The target is a carboxypeptidase regulatory-like domain-containing protein from Mukerjeevirus.

Target sequence: MLSINEVLINPLNAPMPHAKVFLVTVGLTGISLSQGEAHAVSNANGLITFDIPRGTYRVFFQQENTSVKYPVGYILEDVFDNPPVPLTLGSILTEELPIVEE

Starting minibinder sequence: MEELEEELVEAMRRLFRRLKEKNPRIAFNVYVFLRINPRIALEEMRRGGFFTEEEREEFRRELEEGIEELEEVLRRLQ

Modelled complex:
């Protein structure tokens, strides 16, 4: 399990309150599975805490007061074997898609 | 066909990988704003917005090539 505890910041280096980070479990084909969705929300001071169980996820971001979820990358299960230091959303996120066999 | 948009995504990915290596504190947040509005995000990076005062000179210079690449791609998109 990876425990994330960090402050989300905006371009002015200020806290981003009430932002949402969504994790959607990715199947063998790289297609998101709706039943495996979880999320965390930053508090009024921009702090987000997220205990992420082992798995492969597609990651989405949503700002306060918008319905748009932006795909921002993936968390691959391999990261759980050797967690990065420092442990942050940015350090565990990758742009590479899961490998899919036909 | 979205060949130019694919080029933009690849340039953002390259910048993100460099950010993960150099400043993992801001990497997620910079990448998120690049996805939302790349022109504004790049403008703020050039002004040092995402960076603390201690970070600005070192990391901004190290990222300059990636920023220039993204700006060129955005210029071609109009």
């Amino acid at each position: 399990m990876l425990s994330i505890n960090e402050v989300l910041i905006n371009p002015l280096n200020a806290p981003m309150p009430h932002a949402k980070v969504f994790l959607v479990t990715v199947g063998l084909t790289g297609i998101s599975l709706s039943q495996g969705e979880a999320h965390a929300v930053s508090n009024a001071n921009g702090l987000i805490t997220f205990d992420i169980p082992r798995g492969t996820y597609r990651v989405f971001f949503q700002q306060e007061n918008t319905s748009v979820k932006y795909p921002v990358g993936y968390i691959l299960e391999d990261v759980f074997d050797n967690p990065p230091v420092p442990l942050t959303l940015g350090s565990i996120l990758t742009e590479e898609l899961p490998i899919v066999e036909e | 066909m979205e060949e130019l948009e694919e080029e933009l995504v690849e340039a953002m990915r390259r910048l993100f990988r460099r950010l993960k290596e150099k400043n993992p504190r801001i990497a997620f947040n910079v990448y998120v704003f690049l996805r939302i509005n790349p022109r504004i995000a790049l403008e703020e990076m050039r002004r040092g917005g995402f960076f603390t005062e201690e970070e600005r000179e070192e990391f901004r210079r190290e990222l300059e090539e990636g920023i220039e690449e993204l700006e060129e791609v955005l210029r071609r998109l109009q």

All structures and binding effects described here were predicted by computer, not measured in a laboratory.

The first variant, Val32→Met/Phe50→Met, came out behind the starting design in the prediction and was discarded. Binder Val32, in helix 2, had packed against target Phe61 and Val72. Phe50, in a binder loop, had rested on target Asn10 and Pro11, forming a backbone hydrogen bond with the proline. The variant had no reliable bound structure. Flexible methionines may have fitted these surfaces less well than a compact valine and a flat ring.

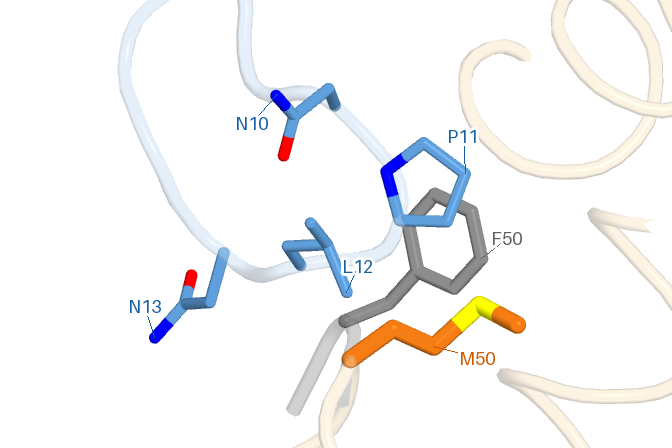
Phe50→Met near target Asn10, Pro11 and Asn13, with the old side chain gray, the new one orange and target residues blue. Dashes in these pictures mark polar contacts in a single prediction; the text follows the consensus of the predictions, so the two can differ.

With Phe16→Tyr/Lys20→Leu in helix 1, the binder was less likely to bind, by the model, and could not be placed with confidence. Binder Phe16 had packed on target Leu93 and Glu95, while Lys20 hydrogen-bonded to the backbone of Leu93. A leucine side chain cannot donate such a bond, and tyrosine adds a hydroxyl that needs room and a partner. Either could have contributed, and neither was kept.

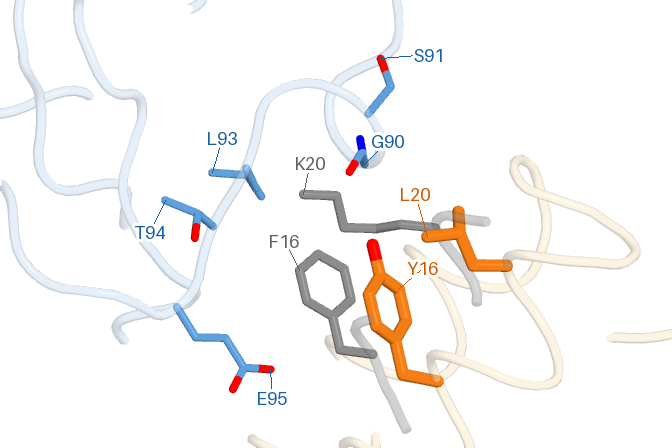
Phe16→Tyr/Lys20→Leu beside target Leu93, Thr94 and Glu95.

Phe33→Val/Gly49→Ser also fell behind in the prediction. The ring of binder Phe33, in helix 2, had covered target Asn10, Pro11 and Met16, and the loop residue Gly49 had shared a backbone hydrogen bond with target Asn13. Although the variant's position was uncertain, valine probably covered less of this patch, and serine may have restricted a turn that glycine allowed.

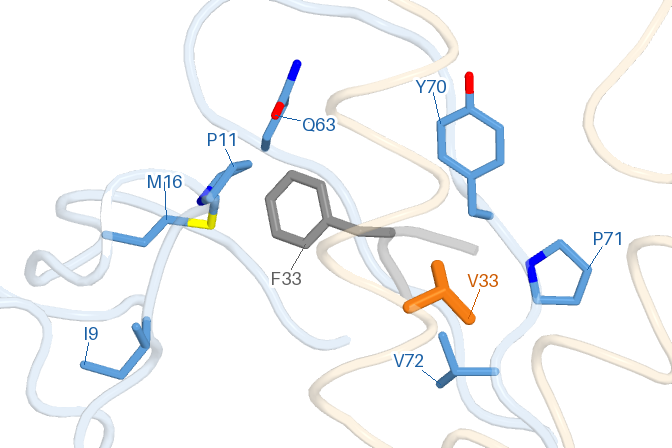
Phe33→Val with target Pro11, Met16 and Gln63.

The modelled interaction got weaker with Phe28→Met/Tyr31→Thr, both in helix 2. Binder Phe28 had occupied a hydrophobic site formed by target Leu8, Val21, Phe61, Leu89 and Leu93, and Tyr31 had leaned on target Val72. No dependable arrangement of the complex emerged. Removing both rings plausibly cost nonpolar packing, though their separate effects were unknown.

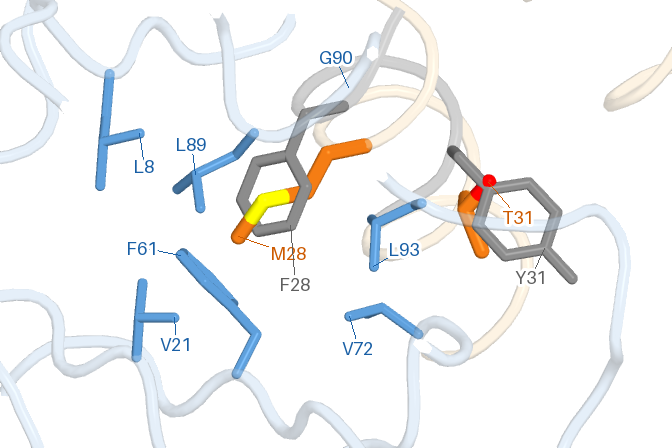
Phe28→Met/Tyr31→Thr among target Leu8, Phe61, Val72 and Leu93.

Pro24→Lys/Arg35→Gln made binding less likely, by the model. Binder Pro24, at the start of helix 2, had packed on target Pro86, and Arg35, farther along, had hydrogen-bonded to the backbone of target Pro71. The new contacts could not be established. Lysine lacks proline's rigidity, while glutamine is shorter than arginine and uncharged, so either end of the helix may have lost support.

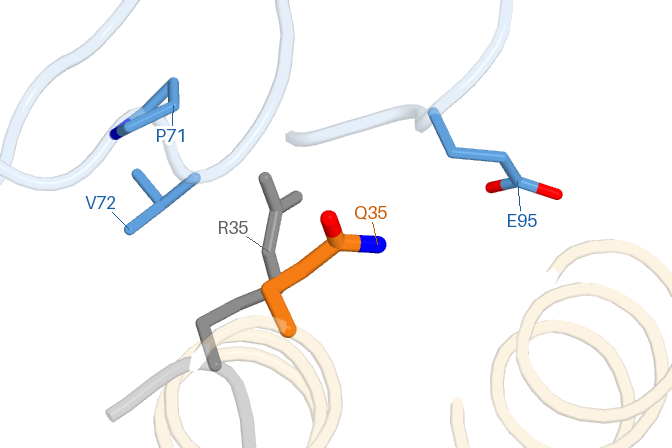
Arg35→Gln near target Pro71, Val72 and Glu95.

Arg25→Asp/Ile26→Ser came out behind in the prediction, again without a convincing placement. These helix 2 residues had only brushed the target, Arg25 at Ile9 and Asn13, and Ile26 at Ile9. Such light contacts did not explain the result, although a charge reversal and the loss of a hydrophobic side chain could have disturbed the binder itself.

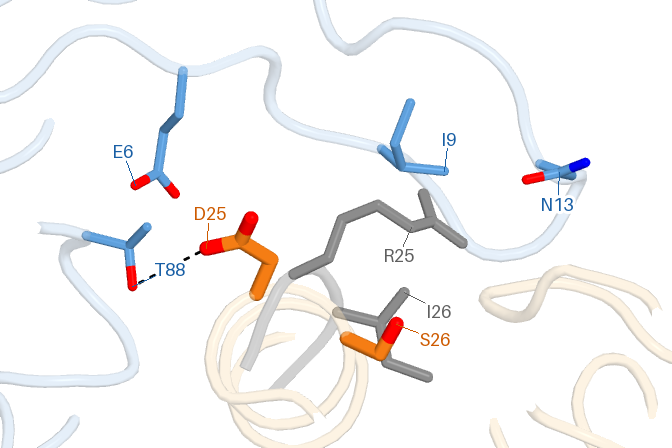
Arg25→Asp/Ile26→Ser near target Glu6, Ile9 and Asn13.

For Ala27→Ser/Phe33→Ile, the modelled interaction was weaker and its geometry unresolved. Binder Ala27, in helix 2, had only grazed target Gly90, whereas Phe33 had lain across target Asn10, Pro11 and Met16. Isoleucine, like valine, is hydrophobic but branched rather than flat. Both results suggested that position 33 needed a ring, though each came with a second replacement.

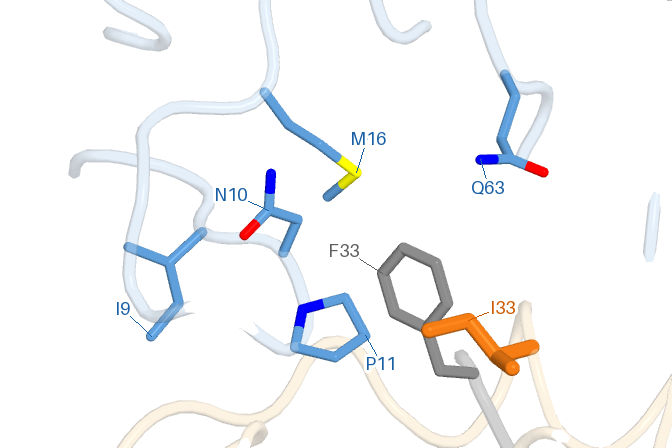
Phe33→Ile, laid onto the earlier design's pose, with target Asn10, Pro11 and Met16.

The variant Pro24→Val/Tyr31→Asp was less likely to bind, by the model, and the starting design remained the current lead. Binder Pro24 had met target Pro86, and Tyr31 had met target Val72; where their replacements sat was unclear. Valine may have started the helix less effectively than proline, and a charged aspartate would be a poor partner for a nonpolar side chain.

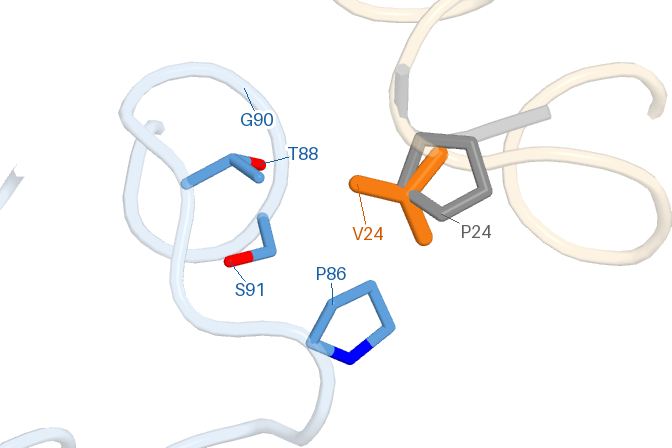
Pro24→Val near target Pro86, Thr88 and Gly90.

Arg35→Lys/Ile40→Tyr came out ahead in the prediction and became the current lead. Binder Ile40, in helix 3, had made no steady contact, but Tyr40 packed on target Pro11. Lys35 lacked arginine's hydrogen bond to target Pro71 and only skimmed that region, while binder Tyr31 lost its packing on target Val72. Aromatic rings pair well with proline, so the tyrosine offered a plausible explanation, although it was not tested alone.

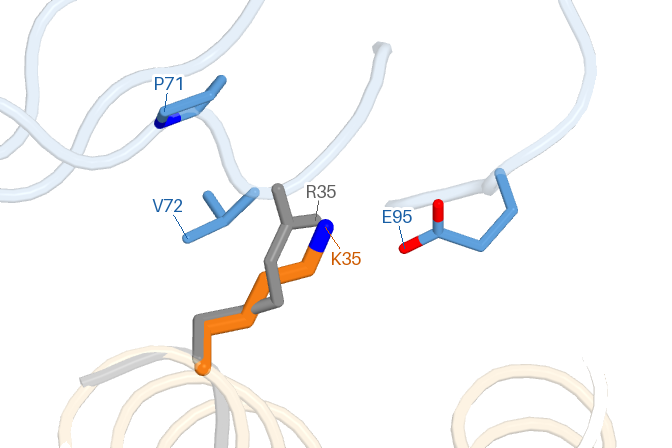
Arg35→Lys beside target Pro71, Val72 and Glu95.

The modelled interaction got stronger with Arg13→Lys/Phe33→Trp, and both replacements were carried forward. In the preceding lead, binder Arg13 in helix 1 had packed on target Glu95. Lys13 also reached target Glu96, forming a salt bridge there. Trp33 met the same target residues as the phenylalanine had in that lead, Asn10, Pro11, Met16 and Gln63, perhaps covering them more fully.

Binder Arg17 also gained a salt bridge to target Glu95, while Tyr31 lost its contacts with that residue and binder Glu10 came close to the like-charged target Glu96. Better charge pairing, the broader ring or both may have outweighed these costs.

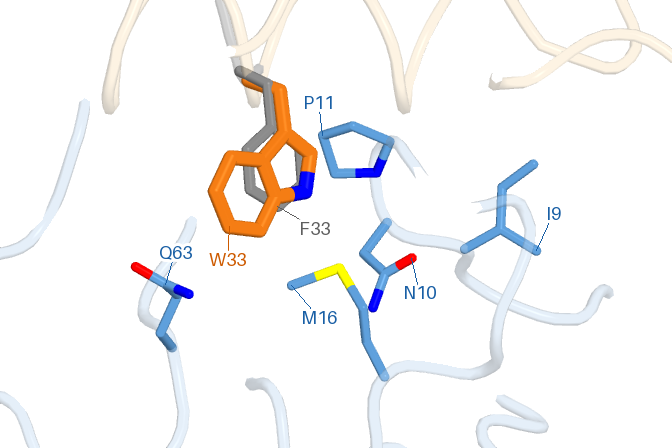
Phe33→Trp against target Asn10, Pro11, Met16 and Gln63.

Tyr31→Val/Trp33→Phe came out far behind the current lead in the prediction. Binder Tyr31, which in this comparison packed on target Val72, gave way to a valine that only grazed it and target Leu93. Phe33 kept the contacts with target Asn10, Pro11 and Met16 but missed Gln63. Despite new contacts elsewhere, binder Lys13 lost its salt bridge to target Glu96. Shrinking both side chains probably changed how the whole binder was seated.

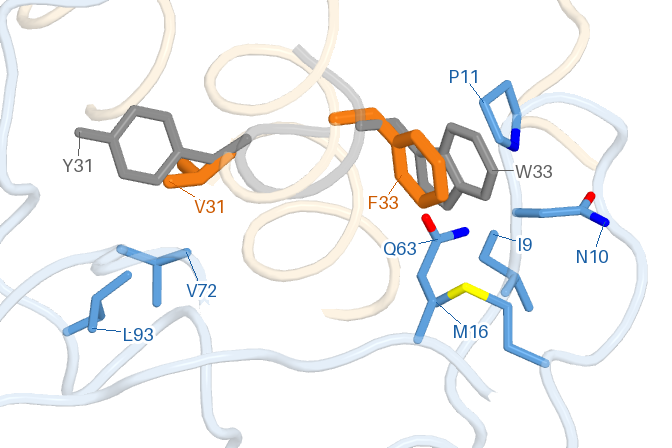
Tyr31→Val/Trp33→Phe with target Pro11, Met16, Gln63 and Val72.

With Lys13→Glu/Pro24→Gly, binding was less likely, by the model, and the lead stayed unchanged. The salt bridge from binder Lys13 to target Glu96 disappeared, and Glu13 placed a negative charge near target Glu95. Gly24 traded packing on target Pro86 for a backbone hydrogen bond to target Gly90, while binder Phe28 lost touch with target Val21. Charge repulsion and a looser start to helix 2 were both plausible causes.

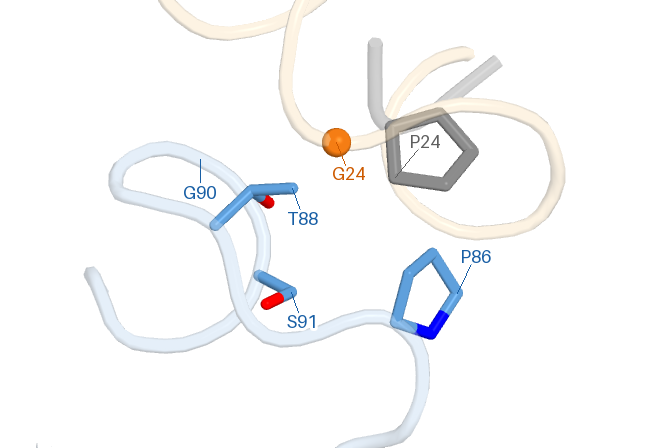
Pro24→Gly near target Pro86, Gly90 and Ser91.

Met1→Ser/Glu53→Pro moved ahead in the prediction and became the current lead. Neither position, at the binder's amino terminus and in helix 4 respectively, had steady contact with the target before or after, so the interface did not explain the gain. Proline is often well suited to the first turn of a helix and may have steadied the binder's fold.

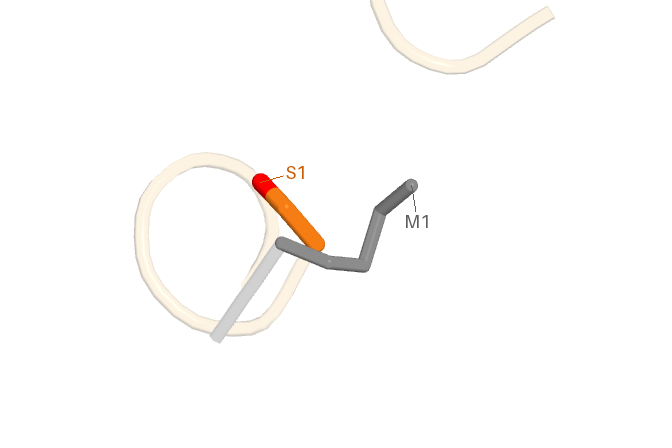
Met1→Ser, with no target residue close enough to be drawn.

Val32→Thr/Glu58→Arg weakened the modelled interaction and was set aside. Binder Thr32 packed on target Phe61 and Val72 just as valine had, and position 58, in helix 4, made no steady contact in either form. Threonine resembles valine in shape but exchanges a methyl group for a hydroxyl, which may have been costly to bury against nonpolar residues. An indirect effect of Arg58 remained possible.

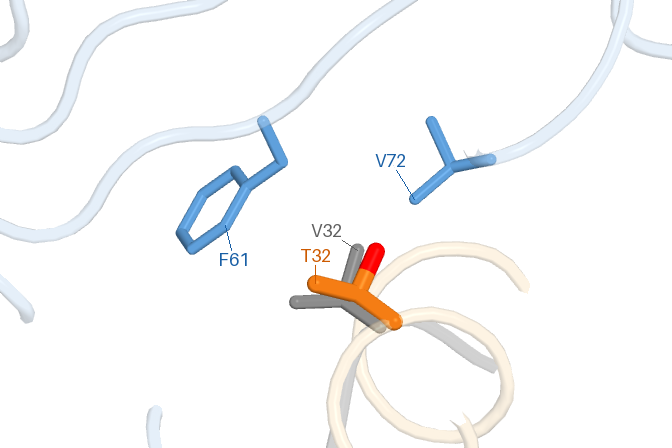
Val32→Thr against target Phe61 and Val72.

The variant Arg17→Gln/Phe51→Lys was much less likely to bind, by the model. Binder Arg17, in helix 1, had packed and formed a salt bridge with target Glu95, whereas neutral Gln17 made no steady contact. Binder Phe16 and Lys20 lost interactions with that glutamate too, although Tyr31 and Lys35 gained some. Loop position 51 only brushed the target before and after. Helix 1 appeared to have lost its hold, and removing Phe51 may also have unsettled the binder's own packing.

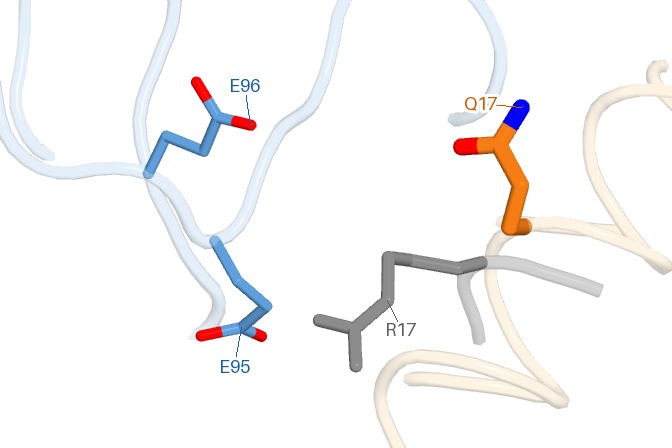
Arg17→Gln near target Glu95 and Glu96.

Lys13→Arg/Tyr40→Gln fell far behind in the prediction. Binder Arg13 preserved the packing on target Glu95 and Glu96 and the salt bridge to the latter, and Gln40 still lay on target Pro11. However, binder Arg17 lost its packing and salt bridge with Glu95, and Tyr31 left target Val72. The bulkier arginine may have displaced its neighbour, or glutamine may have supported the complex less well than an aromatic ring.

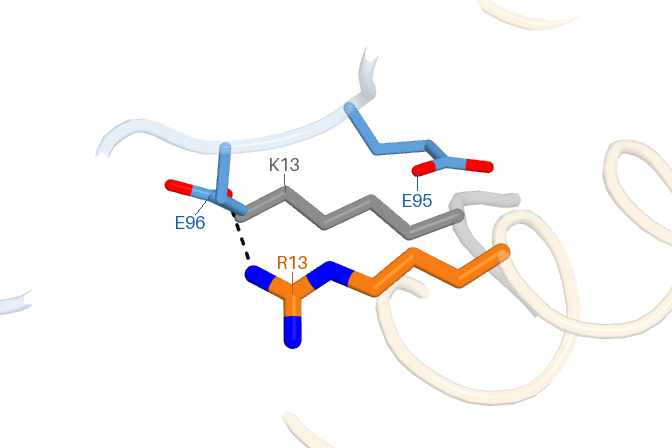
Lys13→Arg beside target Glu95 and Glu96.

With Phe16→His/Glu44→Lys, the modelled interaction got weaker. Binder His16 hydrogen-bonded to target Glu95 but lacked phenylalanine's packing on target Leu93. Lys44, in helix 3, lay on target Pro11 and Leu12 as glutamate had. Binder Lys20 lost its salt bridge to Glu95, and Pro24 shifted from target Pro86 toward Gly90 and Ser91. The new hydrogen bond apparently did not make up for these changes.

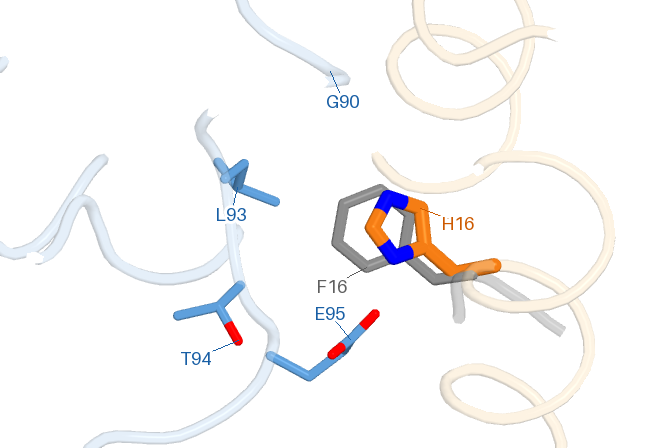
Phe16→His near target Leu93, Thr94 and Glu95.

Arg17→Lys/Glu44→Ile made binding far less likely, by the model, and was not kept. Although still positive, binder Lys17 scarcely reached target Glu95 and lacked arginine's salt bridge. Ile44 retained the packing on target Pro11 and Leu12, while binder Lys35 lost its packing on target Pro71. Together with the glutamine result, this suggested a need for arginine's reach and broad charged group at position 17, though neither variant isolated it.

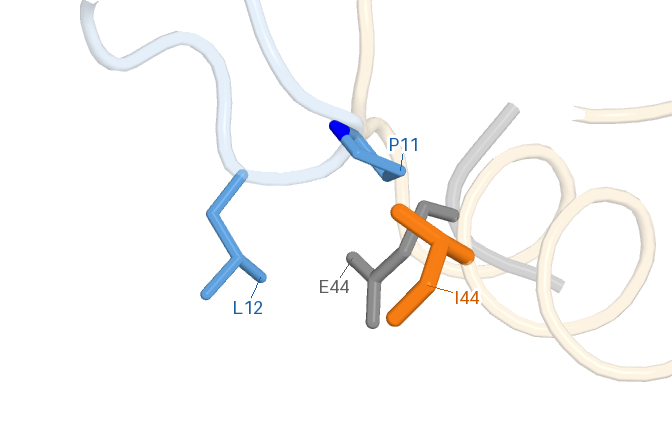
Glu44→Ile against target Pro11 and Leu12.

The best design overall carried Met1→Ser/Arg13→Lys/Phe33→Trp/Arg35→Lys/Ile40→Tyr/Glu53→Pro. It came out far ahead of the starting design in the prediction, with a confidently modelled interface.

Final sequence: SEELEEELVEAMKRLFRRLKEKNPRIAFNVYVWLKINPRYALEEMRRGGFFTPEEREEFRRELEEGIEELEEVLRRLQ

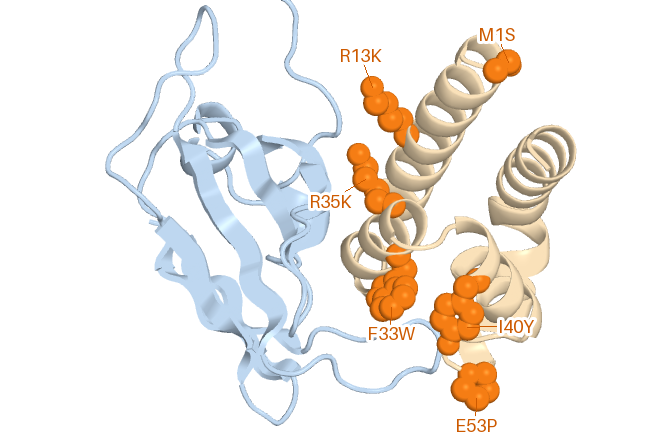
The whole final complex, with the target pale blue, the binder pale orange and side chains that differ from the start as orange spheres.

Because replacements were made in pairs, the preferences at single positions remained inferences. The predictions favored a nonpolar centre on binder helix 2, with Phe28 in the site around target Leu8, Phe61 and Leu93, compact Val32 against target Phe61 and Val72, and Tyr31 alongside. Binder Ile36 extended this packing, Pro24 met target Pro86, and Asn29 and Lys35 hydrogen-bonded to the target backbone at Ile9 and Pro71. Around target Pro11, the predictions favored aromatic rings at binder positions 33, 40 and 50, with Glu44 retained nearby.

For target Glu95 and Glu96, they favored positive side chains on binder helix 1, specifically Lys13, Arg17 and Lys20, with Phe16 packing on target Leu93. They weighed against smaller or more polar residues at the hydrophobic contacts, a negative charge facing the glutamates, and treating lysine and arginine as interchangeable.